# Reading a nanobody interface on a PilZ domain

The nanobody covers a patch of β-strands and an adjoining acidic loop on a PilZ domain-containing protein from Nitrospirota. Every structure and binding outcome here comes from computational prediction, not from measurement.

Target sequence: MVDKRQHIRVPFSGKARLSTQDDVPVDVTISNMSFGGLLFHTSHLFDLGKQVVINITGTHEDTSFREMVTGKIVAVHRGPVGNSFGIRFISYLTQEKSPCLYSWVDSHEGKPIPSFLRNSTGAV

Starting nanobody: EVQLQASGGGLVQAGGSLRLSCAASRSISDLYLFGWYRQAPGKQRELVASIRIGFPAQYPDSVKGRFAISRDNAENTVYLQMNSLKPEDTAVYYCNTEDWEGQSFWGQGTQVTVSS

Numbering runs sequentially along each chain rather than following an antibody scheme. All replacements are in the nanobody, and each variant is built on and compared with the incumbent, the best design so far.

## G54N and F55L

Q: What happens when neighbouring CDR2 residues receive G54N and F55L?

A: The variant ranks far lower and has no reliable pose. In the incumbent, G54 makes a backbone hydrogen bond to target Q51, while F55 lies against target S19, T20, Q21, Q51, V52 and V53. Leucine stays hydrophobic but lacks a flat ring, which may matter on this broad surface.

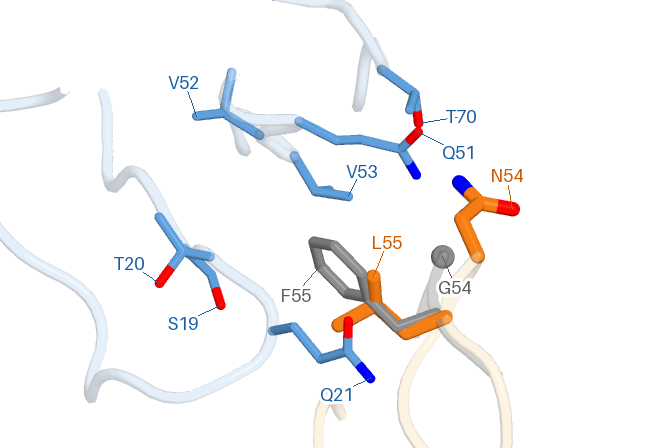
G54N and F55L overlaid on the incumbent's pose near target Q21, Q51 and V53, with old side chains gray, new ones orange and target residues blue. Here and below, any dashes link polar atoms that lie close in one sampled model; only those that persist from model to model count as bonds in the text.

## R52N and F55L

Q: How does F55L fare with R52N, also in CDR2?

A: The pair is predicted to be very damaging, and the binding mode becomes uncertain. Binder R52 rests against target Q21 and D22 and hydrogen-bonds to the Q21 backbone. Shorter, neutral asparagine may not reach that loop.

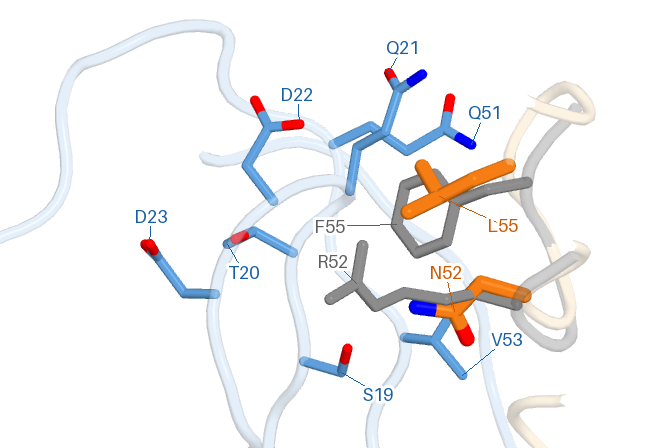
R52N and F55L overlaid on the incumbent's pose, by target Q21, D22 and V53.

## G54A and F55Y

Q: What about adding a methyl with G54A and a hydroxyl with F55Y?

A: This variant is far inferior by the score, with no dependable placement. Glycine permits backbone angles that alanine resists, and a hydroxyl needs a polar partner when buried. Either could disturb the fit at target Q51 and V53.

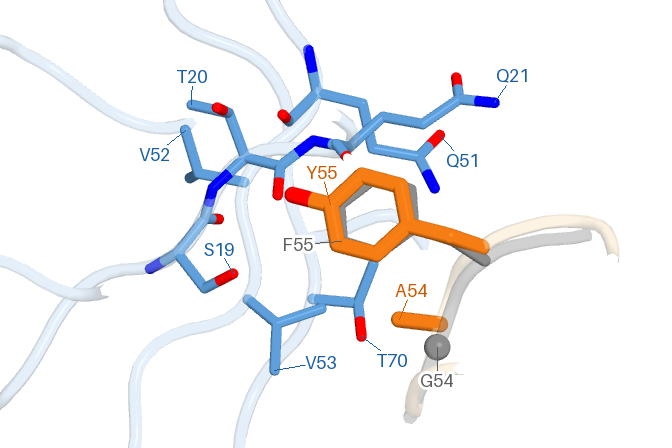
G54A and F55Y overlaid on the incumbent's pose, by target Q51 and V53.

## G54W and F55T

Q: Can the aromatic ring move one position, through G54W and F55T?

A: Binding is predicted to diminish sharply, and no convincing pose emerges. Tryptophan may crowd the backbone bond to target Q51, while threonine could cover little of the surface under binder F55.

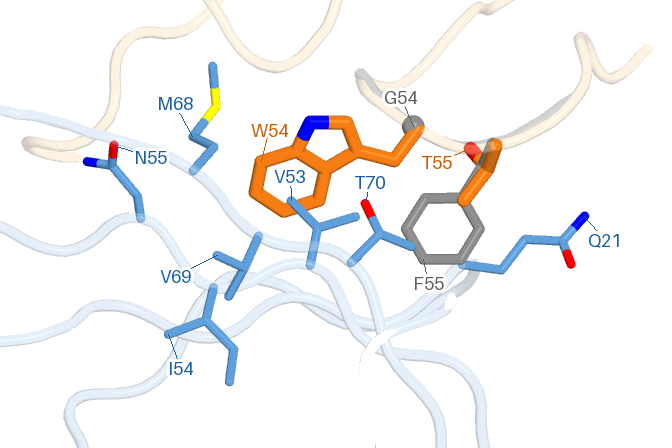
G54W and F55T overlaid on the incumbent's pose, by target V53, M68 and T70.

## Q58R and W100Y

Q: What follows from Q58R in CDR2 with W100Y in CDR3?

A: We expect a much weaker binder, and its position is unresolved. Binder Q58 touches target Q21 and hydrogen-bonds to D22. Binder W100 spans target R17, S19, P25, V53, N55 and M68, with a backbone bond to R17. Tyrosine's smaller ring may not fill that space.

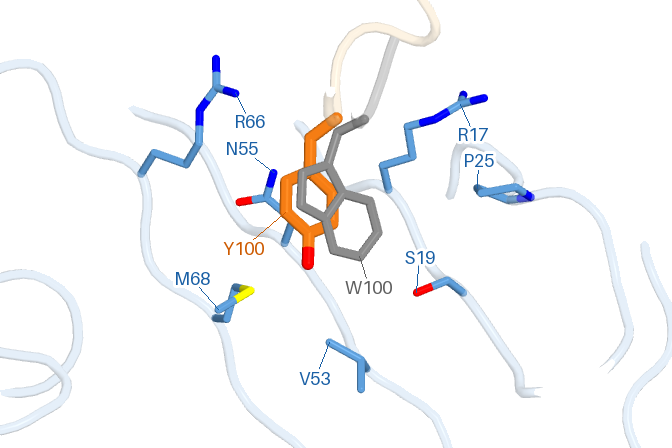
W100Y beside target R17, P25, V53 and M68.

## Y32H and P56Y

Q: How do Y32H in CDR1 and P56Y in CDR2 compare?

A: They are predicted to be tolerated, ranking about level, and the incumbent stays. Binder H32 keeps tyrosine's contact with target P25 but loses S19 and the hydrogen bond to the D23 backbone. Binder Y56 makes a backbone bond to target Q21, which proline only grazed, while binder Q58 stops packing there. Gains and losses may cancel.

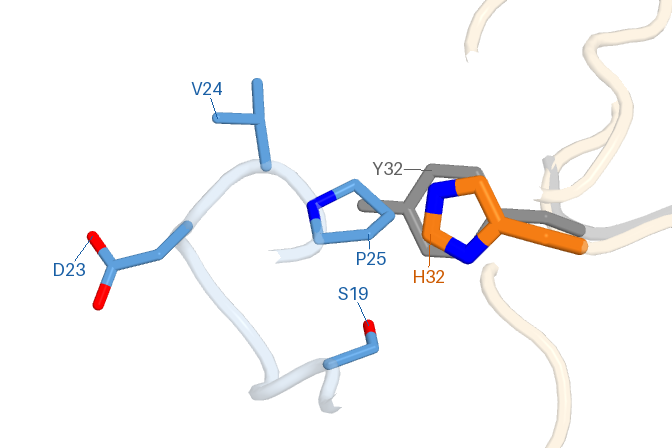
Y32H beside target S19, D23 and P25.

## R52D and F55D

Q: What does negative charge do, introduced as R52D and F55D?

A: The variant ranks much lower, without a trustworthy pose. One aspartate replaces a positive charge beside acidic target D22, and the other replaces the ring against target V52 and V53. Repulsion and the cost of burying charge are both plausible.

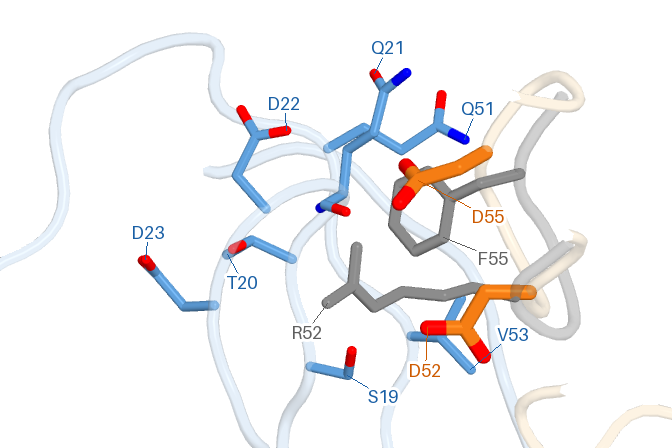
R52D and F55D overlaid on the incumbent's pose, by target D22, D23 and V53.

## Y32L and F55Y

Q: How does Y32L combine with F55Y?

A: The combination is predicted to be highly damaging, leaving the docking unsettled. Leucine's side chain cannot reproduce the hydrogen bond from binder Y32 to target D23. F55Y has now accompanied a steep fall with different partners, making it a suspect.

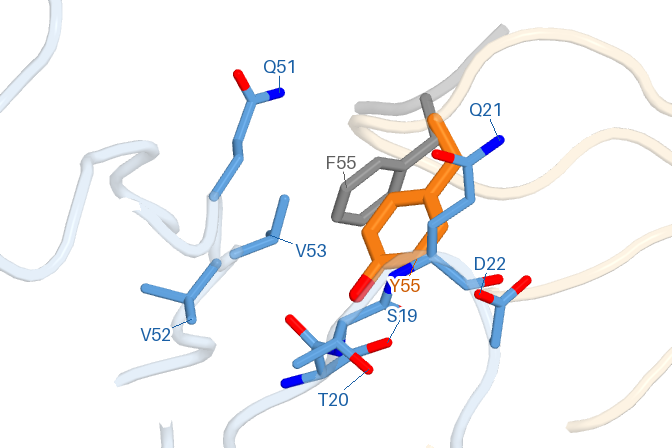
F55Y overlaid on the incumbent's pose, by target Q21, Q51 and V53.

## Y32T and I53R

Q: What comes of Y32T together with I53R in CDR2?

A: The result is much inferior by the score and lacks a credible pose. Threonine shrinks the side chain facing target S19 and P25. Arginine puts charge where binder I53 makes a hydrophobic contact with target M68, a likely mismatch.

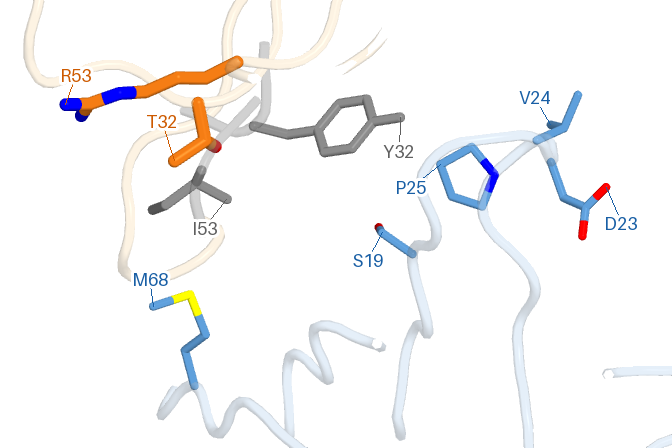
Y32T and I53R beside target S19, P25 and M68.

## D30Y and F55T

Q: Does D30Y in CDR1 with F55T change the ranking?

A: It ranks far lower, with no firm placement. Binder D30 only brushes target R66, so losing the extensive packing of binder F55 seems the likelier cause.

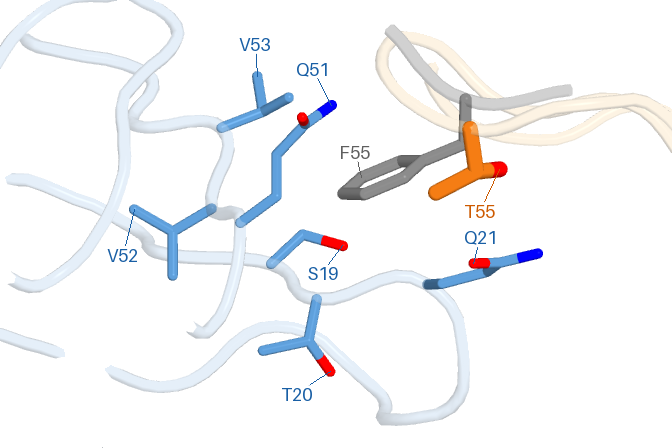
F55T overlaid on the incumbent's pose, by target Q21, V52 and V53.

## F55S and Q58T

Q: What of the small hydroxyl side chains in F55S and Q58T?

A: A far weaker binder is expected, and no pose is convincing. Serine gives up the ring against target V53, and threonine may be too short for glutamine's hydrogen bond to target D22.

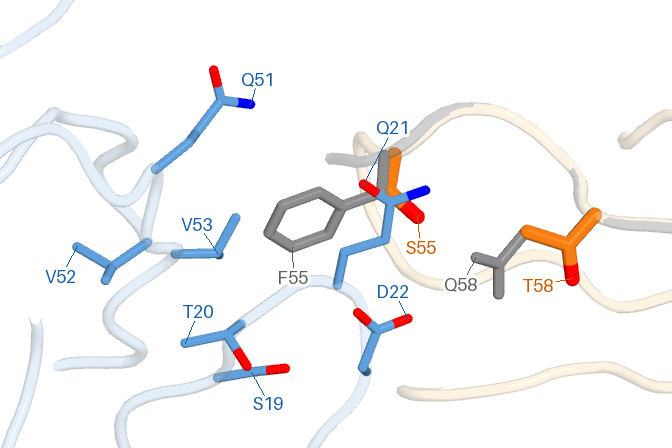
F55S and Q58T overlaid on the incumbent's pose, by target Q21, D22 and V53.

## R52K and G102V

Q: What results from R52K with G102V in CDR3?

A: The pair is predicted to boost binding, and this variant becomes the incumbent. Binder K52 hydrogen-bonds to the backbone of target T20, Q21 and D23, where arginine bonded only to Q21. Its compact ammonium group seems suited to the loop's carbonyls. Binder V102 meets target P25, whereas glycine had no lasting contact. Either replacement could supply the gain.

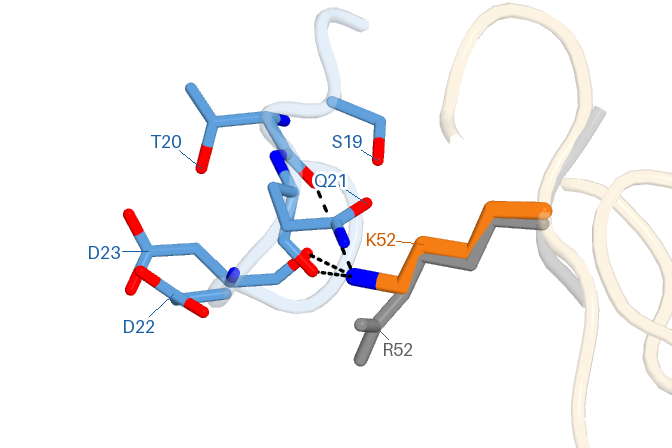
R52K beside target T20, Q21 and D23.

## K52Y and G54L

Q: How does the new incumbent respond to K52Y and G54L?

A: Predicted binding diminishes greatly, and the pose becomes unreliable. Tyrosine probably cannot match lysine's bonds to the target loop, and leucine adds bulk where binder G54 approaches target Q51.

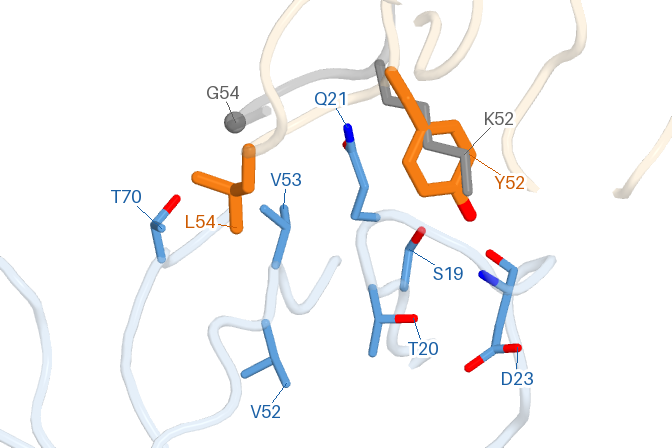
K52Y and G54L overlaid on the incumbent's pose, by target T20, Q21, D23 and V53.

## Y32N and Q58R

Q: What happens with Y32N alongside Q58R?

A: The variant is far superior by the score and takes over as incumbent. Binder N32 hydrogen-bonds to target S19, replacing tyrosine's packing on P25. Binder R58 lies against target Q21 and forms a salt bridge with D22, residues that glutamine had only grazed in the previous incumbent. Binder V102 shifts from target P25 to V24.

The credit cannot be divided, but this result points to W100Y as the likelier problem in the earlier Q58R pairing.

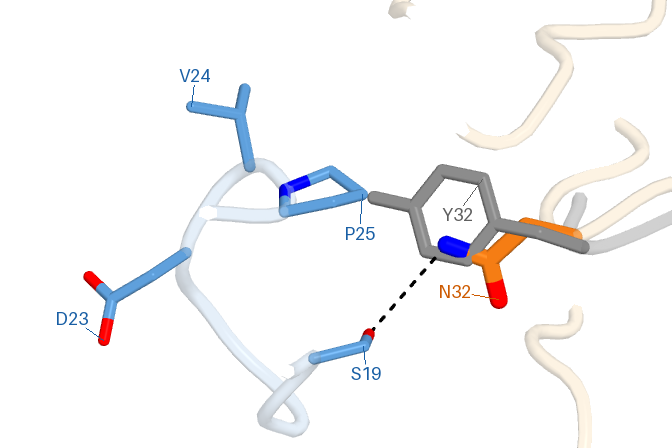
Y32N beside target S19, D23 and P25.

## S29V and F55T

Q: Where does S29V in CDR1 with F55T land?

A: It ranks far lower, with no secure binding mode. Binder S29 has only a marginal contact with target M68. F55T has fared badly with every partner, again implicating the lost ring.

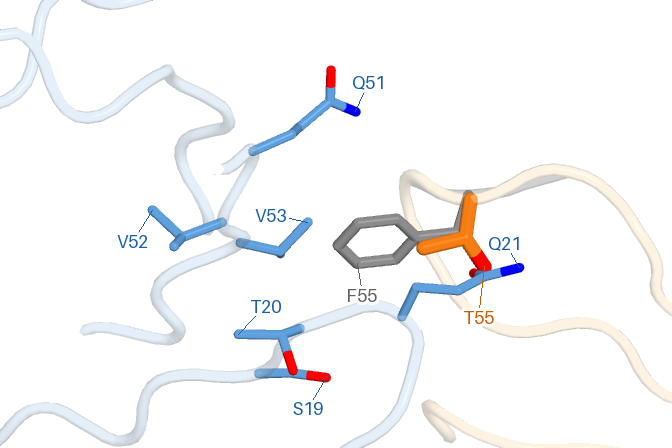
F55T overlaid on the incumbent's pose, by target Q21, Q51 and V53.

## R58K and W100M

Q: What is the effect of R58K and W100M?

A: We expect a much weaker binder. Binder K58 preserves the contact with target Q21 and the salt bridge to D22. Binder M100 retains target R17, S19 and P25 but loses V53, N55 and M68, suggesting that tryptophan's breadth matters.

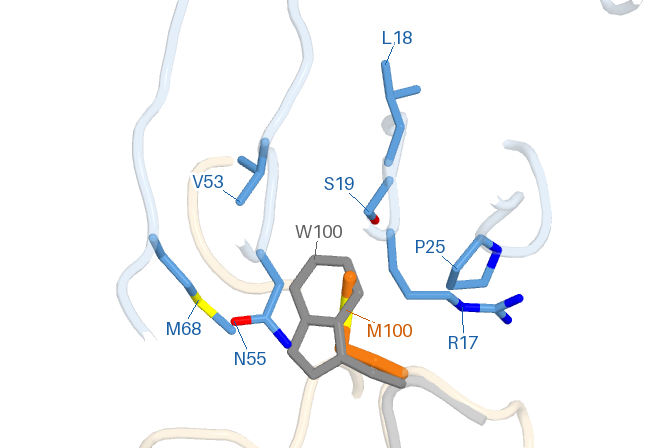
W100M beside target R17, V53, N55 and M68.

## F55W and R58E

Q: How do F55W and R58E fare?

A: They are predicted to be damaging, so the incumbent stays. Binder W55 keeps phenylalanine's contacts and adds target S19. Binder E58 hydrogen-bonds to target Q21 but trades the salt bridge for a like charge near D22, and binder P56 loses its backbone bond to Q21. The charge reversal is the more plausible culprit.

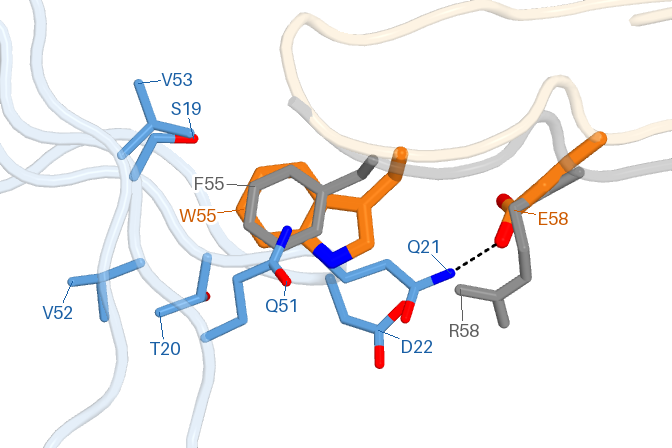
F55W and R58E beside target Q21, D22 and V53.

## The resulting design

The best design carries Y32N, R52K, Q58R and G102V. It ranks far higher than the start, and its interface is modelled with confidence.

Final nanobody: EVQLQASGGGLVQAGGSLRLSCAASRSISDLNLFGWYRQAPGKQRELVASIKIGFPARYPDSVKGRFAISRDNAENTVYLQMNSLKPEDTAVYYCNTEDWEVQSFWGQGTQVTVSS

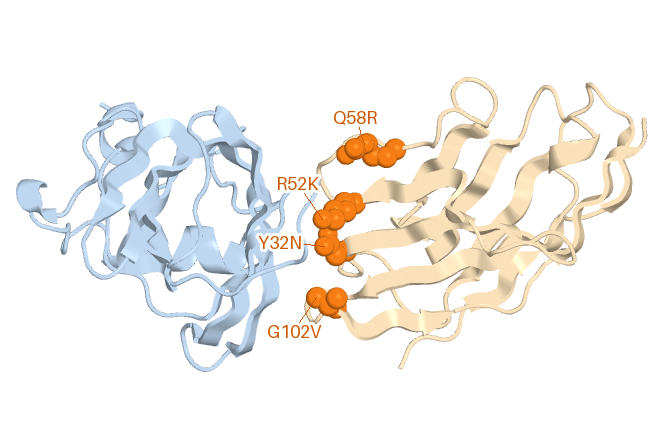
The final complex, with the target pale blue, the binder pale orange and the changed side chains as orange spheres.

## What this target wants

The predictions favor broad aromatic side chains against the strands: binder F55 over target Q51, V52 and V53, and binder W100 between target R17 and M68. At the acidic loop they favor positive charge, with binder K52 bonding to the backbone and binder R58 pairing with target D22.

Around these, the preferred design keeps binder G54 close to target Q51, hydrophobic I53 on target M68, polar N32 at target S19 and V102 against target V24. Binder D30 and E101 form salt bridges with target R66 and R17, respectively.

The predictions argue against non-aromatic residues or tyrosine at binder position 55, smaller side chains at 100, any side chain at 54, and negative charge at 52 or 58. Because the replacements all came in pairs, each of these preferences remains an inference.